# Mutating a nanobody against bacterial queuine tRNA-ribosyltransferase

The target is bacterial queuine tRNA-ribosyltransferase.

Target sequence: MGTPDDILKSVARGIDMFDCVLPTRAGRHGLAFTRFGRINLRNARYAEDSRPLDPQSPCPAARDYSRAYLHHLVKSNEALGGMLLTWNNLSYYQQRMQDIRTSIKAGCYADFCAEANALWEQSNKALAH

Starting nanobody: EVQLVESGGGLVQPGGSLRLSCTTSTSISRFENMGWYRQAPGKQRELVASINKKGRTYYADSMKGRFTISRDNARNTVFLEMNNLTTEDTAVYYCNALEFSGGFIAGNYWGQGTQVTVSS

The predicted pose of the binder on its target:
Amino acid sequence: MGTPDDILKSVARGIDMFDCVLPTRAGRHGLAFTRFGRINLRNARYAEDSRPLDPQSPCPAARDYSRAYLHHLVKSNEALGGMLLTWNNLSYYQQRMQDIRTSIKAGCYADFCAEANALWEQSNKALAH
Amino acid sequence: EVQLVESGGGLVQPGGSLRLSCTTSTSISRFENMGWYRQAPGKQRELVASINKKGRTYYADSMKGRFTISRDNARNTVFLEMNNLTTEDTAVYYCNALEFSGGFIAGNYWGQGTQVTVSS
Repeated sequence: MGTPDDILKSVARGIDMFDCVLPTRAGRHGLAFTRFGRINLRNARYAEDSRPLDPQSPCPAARDYSRAYLHHLVKSNEALGGMLLTWNNLSYYQQRMQDIRTSIKAGCYADFCAEANALWEQSNKALAH
Repeated sequence: EVQLVESGGGLVQPGGSLRLSCTTSTSISRFENMGWYRQAPGKQRELVASINKKGRTYYADSMKGRFTISRDNARNTVFLEMNNLTTEDTAVYYCNALEFSGGFIAGNYWGQGTQVTVSS
């Protein structure tokens, strides 16, 4: 484990090795990354879900738009849907990088990775079903 | 409303010792990591030592053998014992606490700092 990029690759493998380098592709396909797991906005369960993706996110796409609205945009193939989800996904990636840097500087990166990897494995399992 | 209050700083002669304390306004068991950092004038803030909630410690290479971090959950306090101090240890020392939640760092809290001055 050498550079910050090497550390990121290790965390990304724990998160999702198919989606870690392609947040824009995931967004265009209706997939949002959140700290609570992945949310597939094409799923009908979100059609009347008034909650945002993450009310505490620094990203307006995650905070200020309902899942129902995002679902509608994605199902209607509106370009804005893909743009908002991509914005959310890049913000999520940036948050992960900042947390990695903070944990390395604090000498607790191993602890941070252990928690993050466990949560990511649970999220991948949920999406596979 | 998380507050960290440092104490124990002051003026000390080279070769001397100090014990810094950091008391939290909430249970320290909520934090996955607590630590001490320092910043000398004109320099970047640097880690001195950290301790996780299980008691595992980490020390910056230059501090090994002279400094000891410890925690007392009952008193919501983290200590830094500093021995064999030199003028190069003169800095403002800051307490830090990290709270993990949902695979993120949900809280990153800092104290206001305590001055340590080592001079003859």

All structures and binding effects here are predicted by computer, and none has been measured.

## Round 1

The first mutations are Y58V/L98D/G102R/N108H. Binder Y58 rests on target G107 and binder L98 on target T102, while the other two only graze the surface.

The variant comes out behind in the prediction, so the start remains the parent sequence. It docks differently, with V58 against target R51 and H108 hydrogen-bonding to target D64 and the R63 backbone. A charge replacing the leucine may disfavor the original site.

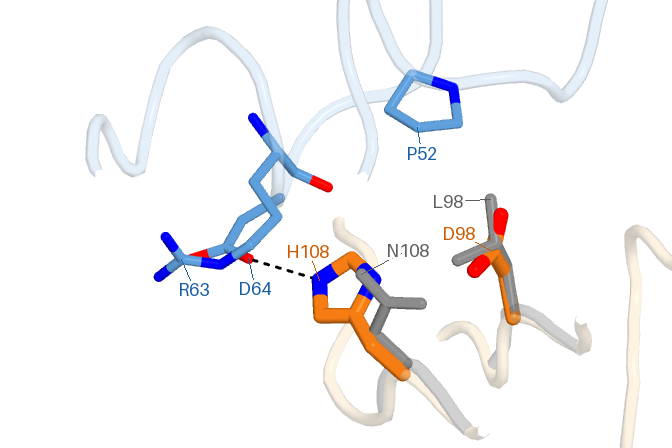
L98D and N108H near target P52, R63 and D64, with the old binder overlaid on the new pose, old side chains gray, new ones orange and target residues blue. In every panel, a dashed line is a polar contact in that particular model; some don't hold up in repeat predictions, and the text doesn't count them.

## Round 2

F100L/G102T changes the binder's CDR3 loop, where F100 lies against target D111, F112 and E115, and G102 skims target R35, E115 and L119.

The pair is predicted to destabilize the complex greatly and is dropped. L100 keeps only target F112, and the threonine makes just glancing contact. Losing the ring's broad coverage is a likely cause, though replacing a flexible glycine may also cost something.

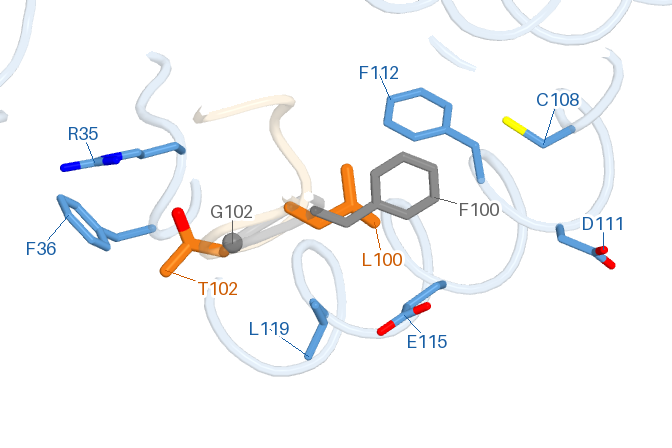
F100L and G102T beside target R35, D111, F112, E115 and L119.

## Round 3

Next is S50L/G103F/F104W/I105N. Binder S50 hydrogen-bonds to the backbone of target A106, and the binder's G103 backbone to target R96. Binder F104 sits among target R35, Y92, Q95 and R96, while binder I105 covers target D99, T102 and F112.

This set falls far behind in the prediction and is discarded. No reliable docking emerges, so I can only suggest that added bulk, or a polar replacement for isoleucine, spoils the fit.

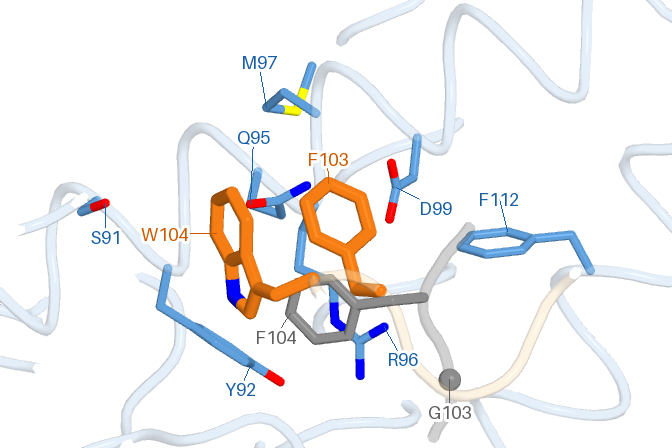
G103F and F104W overlaid on the parent's pose, near target Y92, Q95, R96 and D99.

## Round 4

Y58D/L98I/F100A/I105M alters the binder's contacts with target G107 (Y58), T102 (L98), D111, F112 and E115 (F100), and D99, T102 and F112 (I105).

A large destabilization is predicted, and the parent sequence stays. The variant has no trustworthy placement. Alanine removes even more of F100 than leucine did in round 2, which plausibly contributes.

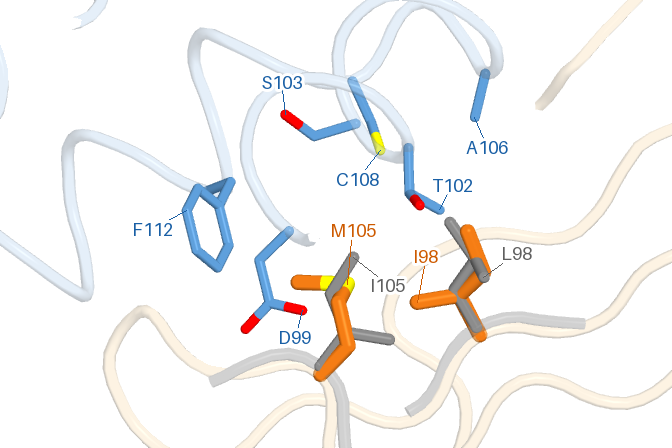
L98I and I105M overlaid on the parent's pose, near target D99, T102 and F112.

## Round 5

In N33R/S50L/S101N/N108S, binder N33 starts against target C108 and binder S50 bonded to the target's A106 backbone. Binder S101 and N108 brush target E115 and T102, respectively.

The variant comes out far behind in the prediction and is not kept. Its binding mode is uncertain. Perhaps arginine and leucine are too large where short side chains approach the target closely.

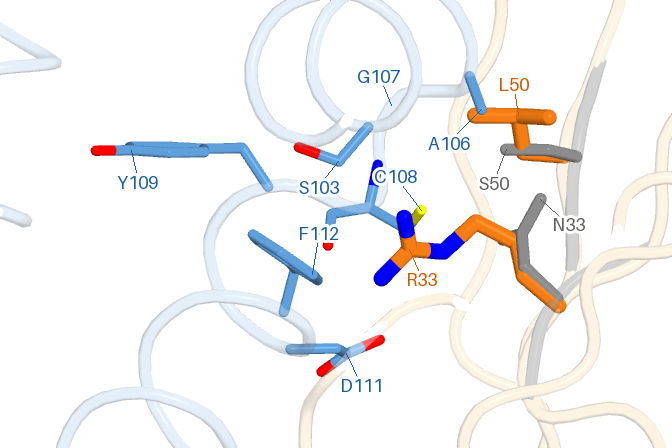
N33R and S50L overlaid on the parent's pose, near target A106, G107 and C108.

## Round 6

S101R/F104L replaces a binder serine that grazes target E115 and a phenylalanine nestled among target R35, Y92, Q95 and R96.

The pair is predicted to stabilize the complex and becomes the parent sequence. L104 keeps the ring's partners. The binder's G102 backbone gains hydrogen bonds to target Y92 and E115, and binder F100 reaches target C108, though binder L98 leaves target T102. R101 lands near the likewise positive target R35, hardly an obvious benefit. The smaller leucine may let the loop settle better, but neither mutation is tested alone.

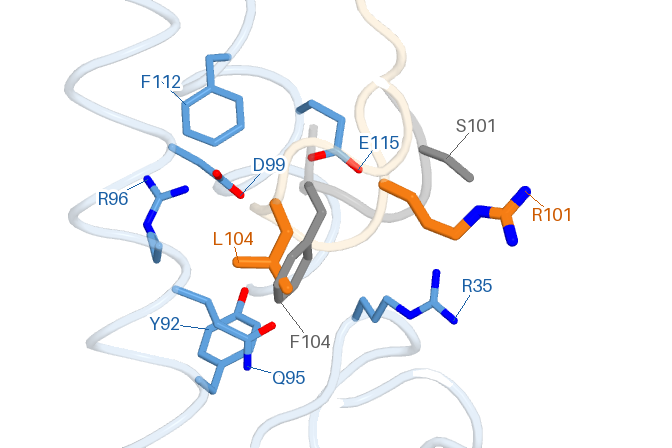
S101R and F104L beside target R35, Y92, Q95, R96 and E115.

## Round 7

Y58W/F100W enlarges two binder aromatics, the first touching target G107 and the second target C108, D111, F112 and E115.

The prediction puts this variant far behind, and it is dropped. The tryptophans keep the same partners, so the contacts do not explain the result. A larger ring might simply fit with more strain.

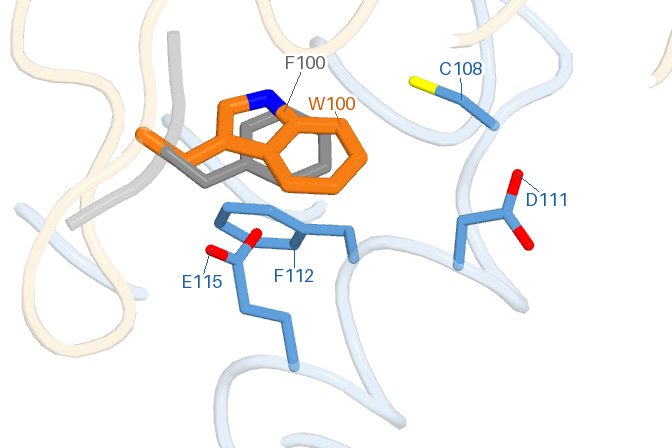
F100W against target C108, D111, F112 and E115.

## Round 8

G103D/I105Y changes binder residues that hydrogen-bond through their backbones, G103 to target R96 and E115, and I105 to target D99. The isoleucine also presses against target D99, T102 and F112.

These mutations are predicted to destabilize the complex severely, leaving the parent sequence in place. No dependable structure results. Aspartate could be repelled by target E115, and tyrosine may not fit the isoleucine's space.

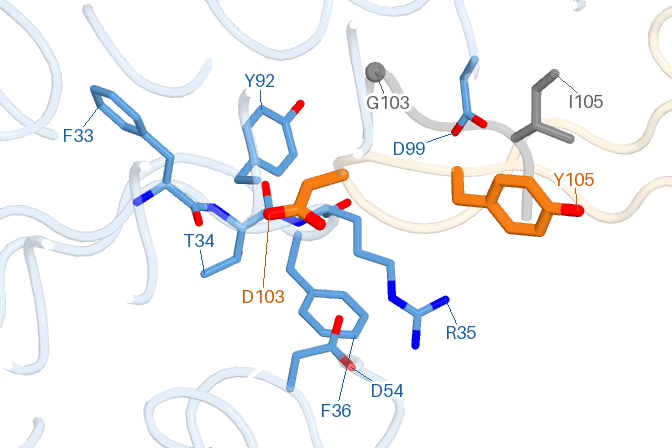
G103D and I105Y overlaid on the parent's pose, near target R35, F36, Y92 and D99.

## Round 9

G102I/I105T replaces the binder glycine whose backbone bonds to target Y92 and E115, along with the isoleucine over target D99, T102 and F112.

The pair lands far behind in the prediction and is rejected. With the docking unresolved, the reasons are guesses: a branched residue may restrict the glycine's turn, and threonine offers less nonpolar surface than isoleucine.

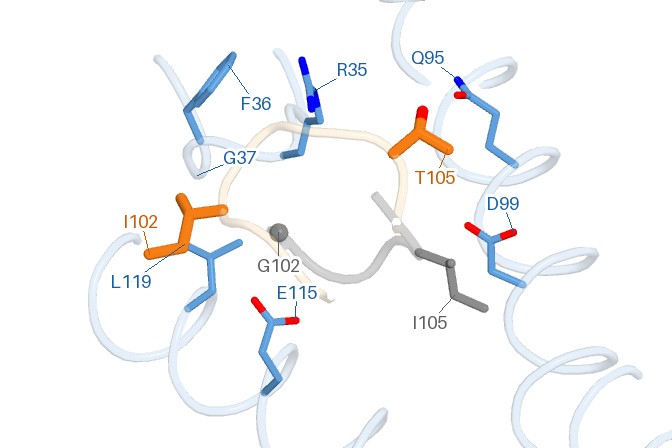
G102I and I105T overlaid on the parent's pose, near target R35, D99, E115 and L119.

## Round 10

N33Y/R101S/L104R/I105Y comes next. Binder N33 touches target C108, binder R101 is near target R35, and binder L104 and I105 span the target helix from Y92 to T102.

The set is predicted to destabilize the complex greatly and is set aside. No clear arrangement emerges. I105Y recurs from round 8, making its bulk a suspect, though not an isolated one.

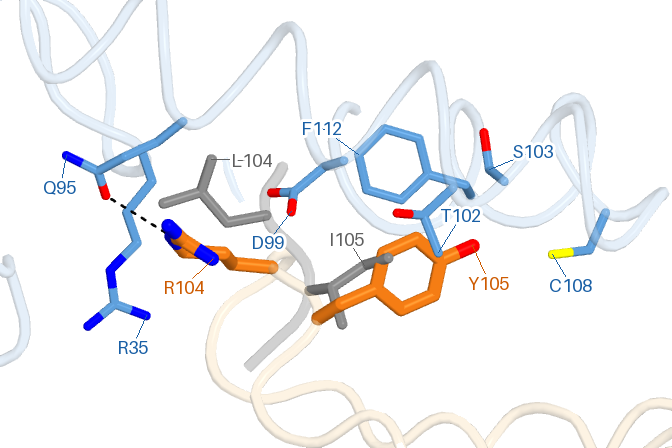
L104R and I105Y with target R35, Q95, D99, T102 and F112.

## Round 11

S29L/R56N/L104R/A106T spans all three binder loops. S29 has no lasting contact, R56 forms a salt bridge with target D111, L104 sits among target R35, Y92, Q95 and R96, and binder A106 grazes target R35.

The variant comes out about level in the prediction, so the parent sequence is retained. The salt bridge disappears, while R104 leans on target R35 and hydrogen-bonds to target Q95. Binder G102 trades target Y92 for R35, binder L98 regains target T102, and binder F100 loses target C108. Gains and losses may roughly cancel.

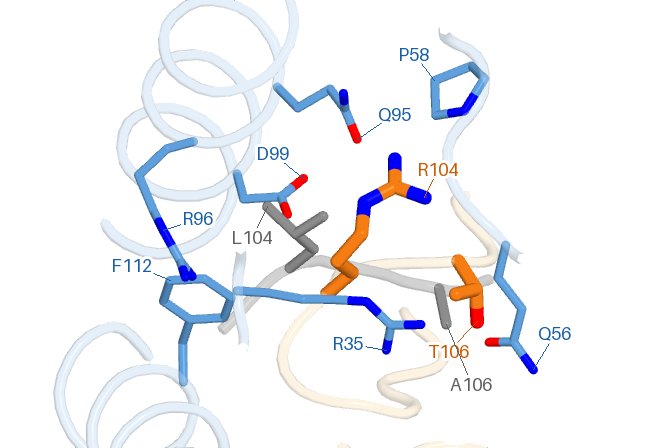
L104R and A106T beside target R35, Q95, R96 and D99.

## Round 12

S50E/Y58G/L104F/I105Y changes the binder's contacts with target A106 (S50) and G107 (Y58), plus the pair lying along target Y92 to T102.

Predicted to destabilize the complex heavily, it is not carried forward. The nanobody cannot be placed reliably. Tyrosine at binder position 105 is again a possible cause, as is a long, charged side chain at 50.

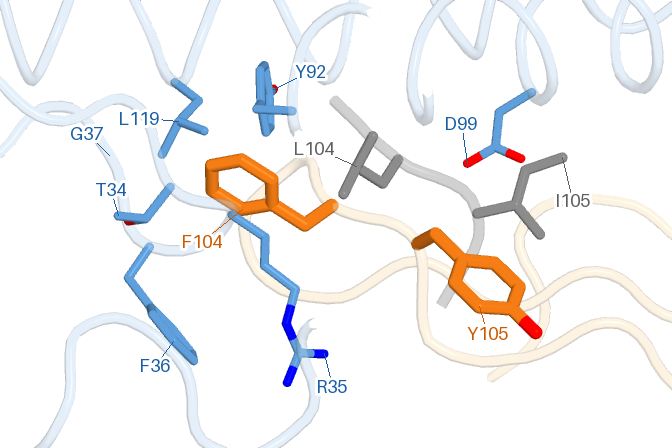
L104F and I105Y overlaid on the parent's pose, near target R35, F36, Y92 and D99.

## Round 13

Before N33Y/L98A/L104W/I105Y, binder N33 meets target C108, binder L98 only skims target A106 and C108, and binder L104 and I105 cover their patches around target Y92 and D99.

This variant trails far behind in the prediction and is discarded. It yields no convincing complex, possibly because three large aromatics overcrowd the interface.

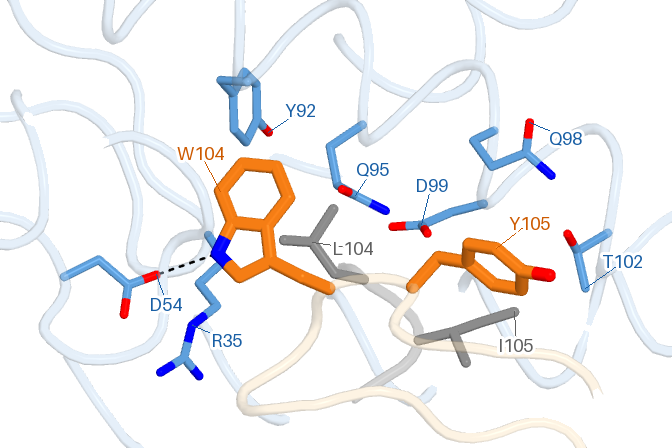
L104W and I105Y with target R35, Y92, Q95, D99 and T102.

## Round 14

E32D/Y58G/A106S/N108A works on the rim. Binder E32 has no persistent contact, binder Y58 rests on target G107, and binder A106 and N108 brush target R35 and T102, respectively.

The variant comes out ahead in the prediction and becomes the parent sequence. S106 still grazes target R35, the other new residues make no lasting contact, and binder S50 loses its hydrogen bond to target A106. The contacts do not explain the gain. Shorter side chains might let the loops sit more comfortably.

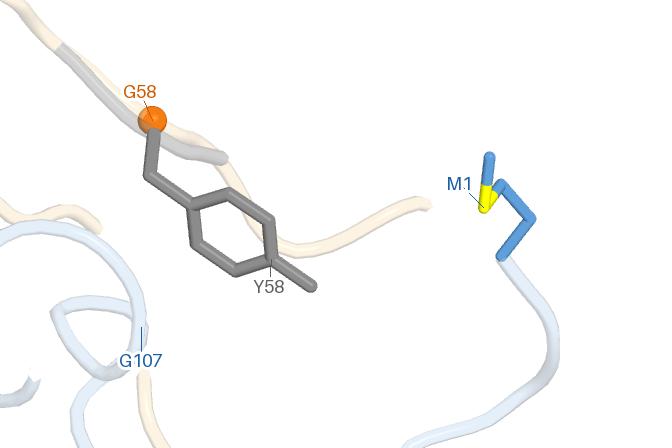
Y58G near target M1 and G107.

## Round 15

F100W/L104F enlarges the binder residue on target C108, D111, F112 and E115, and the one among target R35, Y92, Q95 and R96.

The pair is predicted to destabilize the complex substantially and is dropped. Both keep their partners, W100 adds a hydrogen bond to target E115, and binder L98 regains target T102. However, binder G102 loses its backbone bonds to target Y92 and E115, and binder R101 loses contact with target F36. The larger rings probably displace the loop between them.

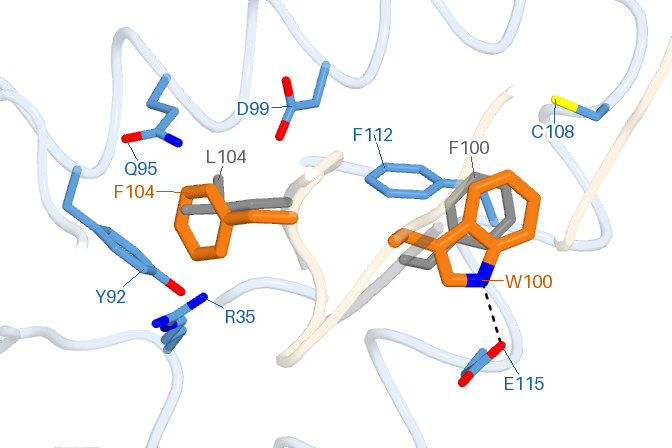
F100W and L104F beside target R35, Y92, C108, F112 and E115.

## What this target wants

The best design comes from round 14. It carries E32D/Y58G/S101R/F104L/A106S/N108A and comes out far ahead of the start in the prediction, with a confidently modelled interface.

Final nanobody: EVQLVESGGGLVQPGGSLRLSCTTSTSISRFDNMGWYRQAPGKQRELVASINKKGRTGYADSMKGRFTISRDNARNTVFLEMNNLTTEDTAVYYCNALEFRGGLISGAYWGQGTQVTVSS

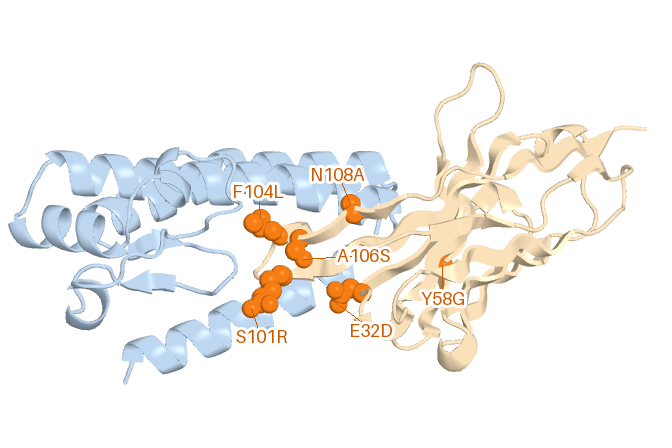
The final complex, with the target pale blue, the binder pale orange and side chains that differ from the start as orange spheres.

The predictions favor an interface carried by binder positions 100 to 105, although mutations always came in groups, so each preference is an inference. Phenylalanine suits position 100, over target C108, D111, F112 and E115. Glycines at 102 and 103 offer backbone hydrogen bonds to target Y92, R96 and E115. Leucine at 104, together with arginine at 101, suits the area around target R35, though arginine at 104 is tolerated in one combination. Isoleucine at 105 fits target D99, T102 and F112, and every variant replacing it falls far behind.

Binder N33, L47, N52 and R56 lend support around target A106, C108 and D111, though the R56 salt bridge appears replaceable and the binder's Y58 ring dispensable. The predictions argue against larger side chains at binder positions 33 and 50, replacing either glycine, and resizing F100. Here they favor a close-fitting loop over extra bulk.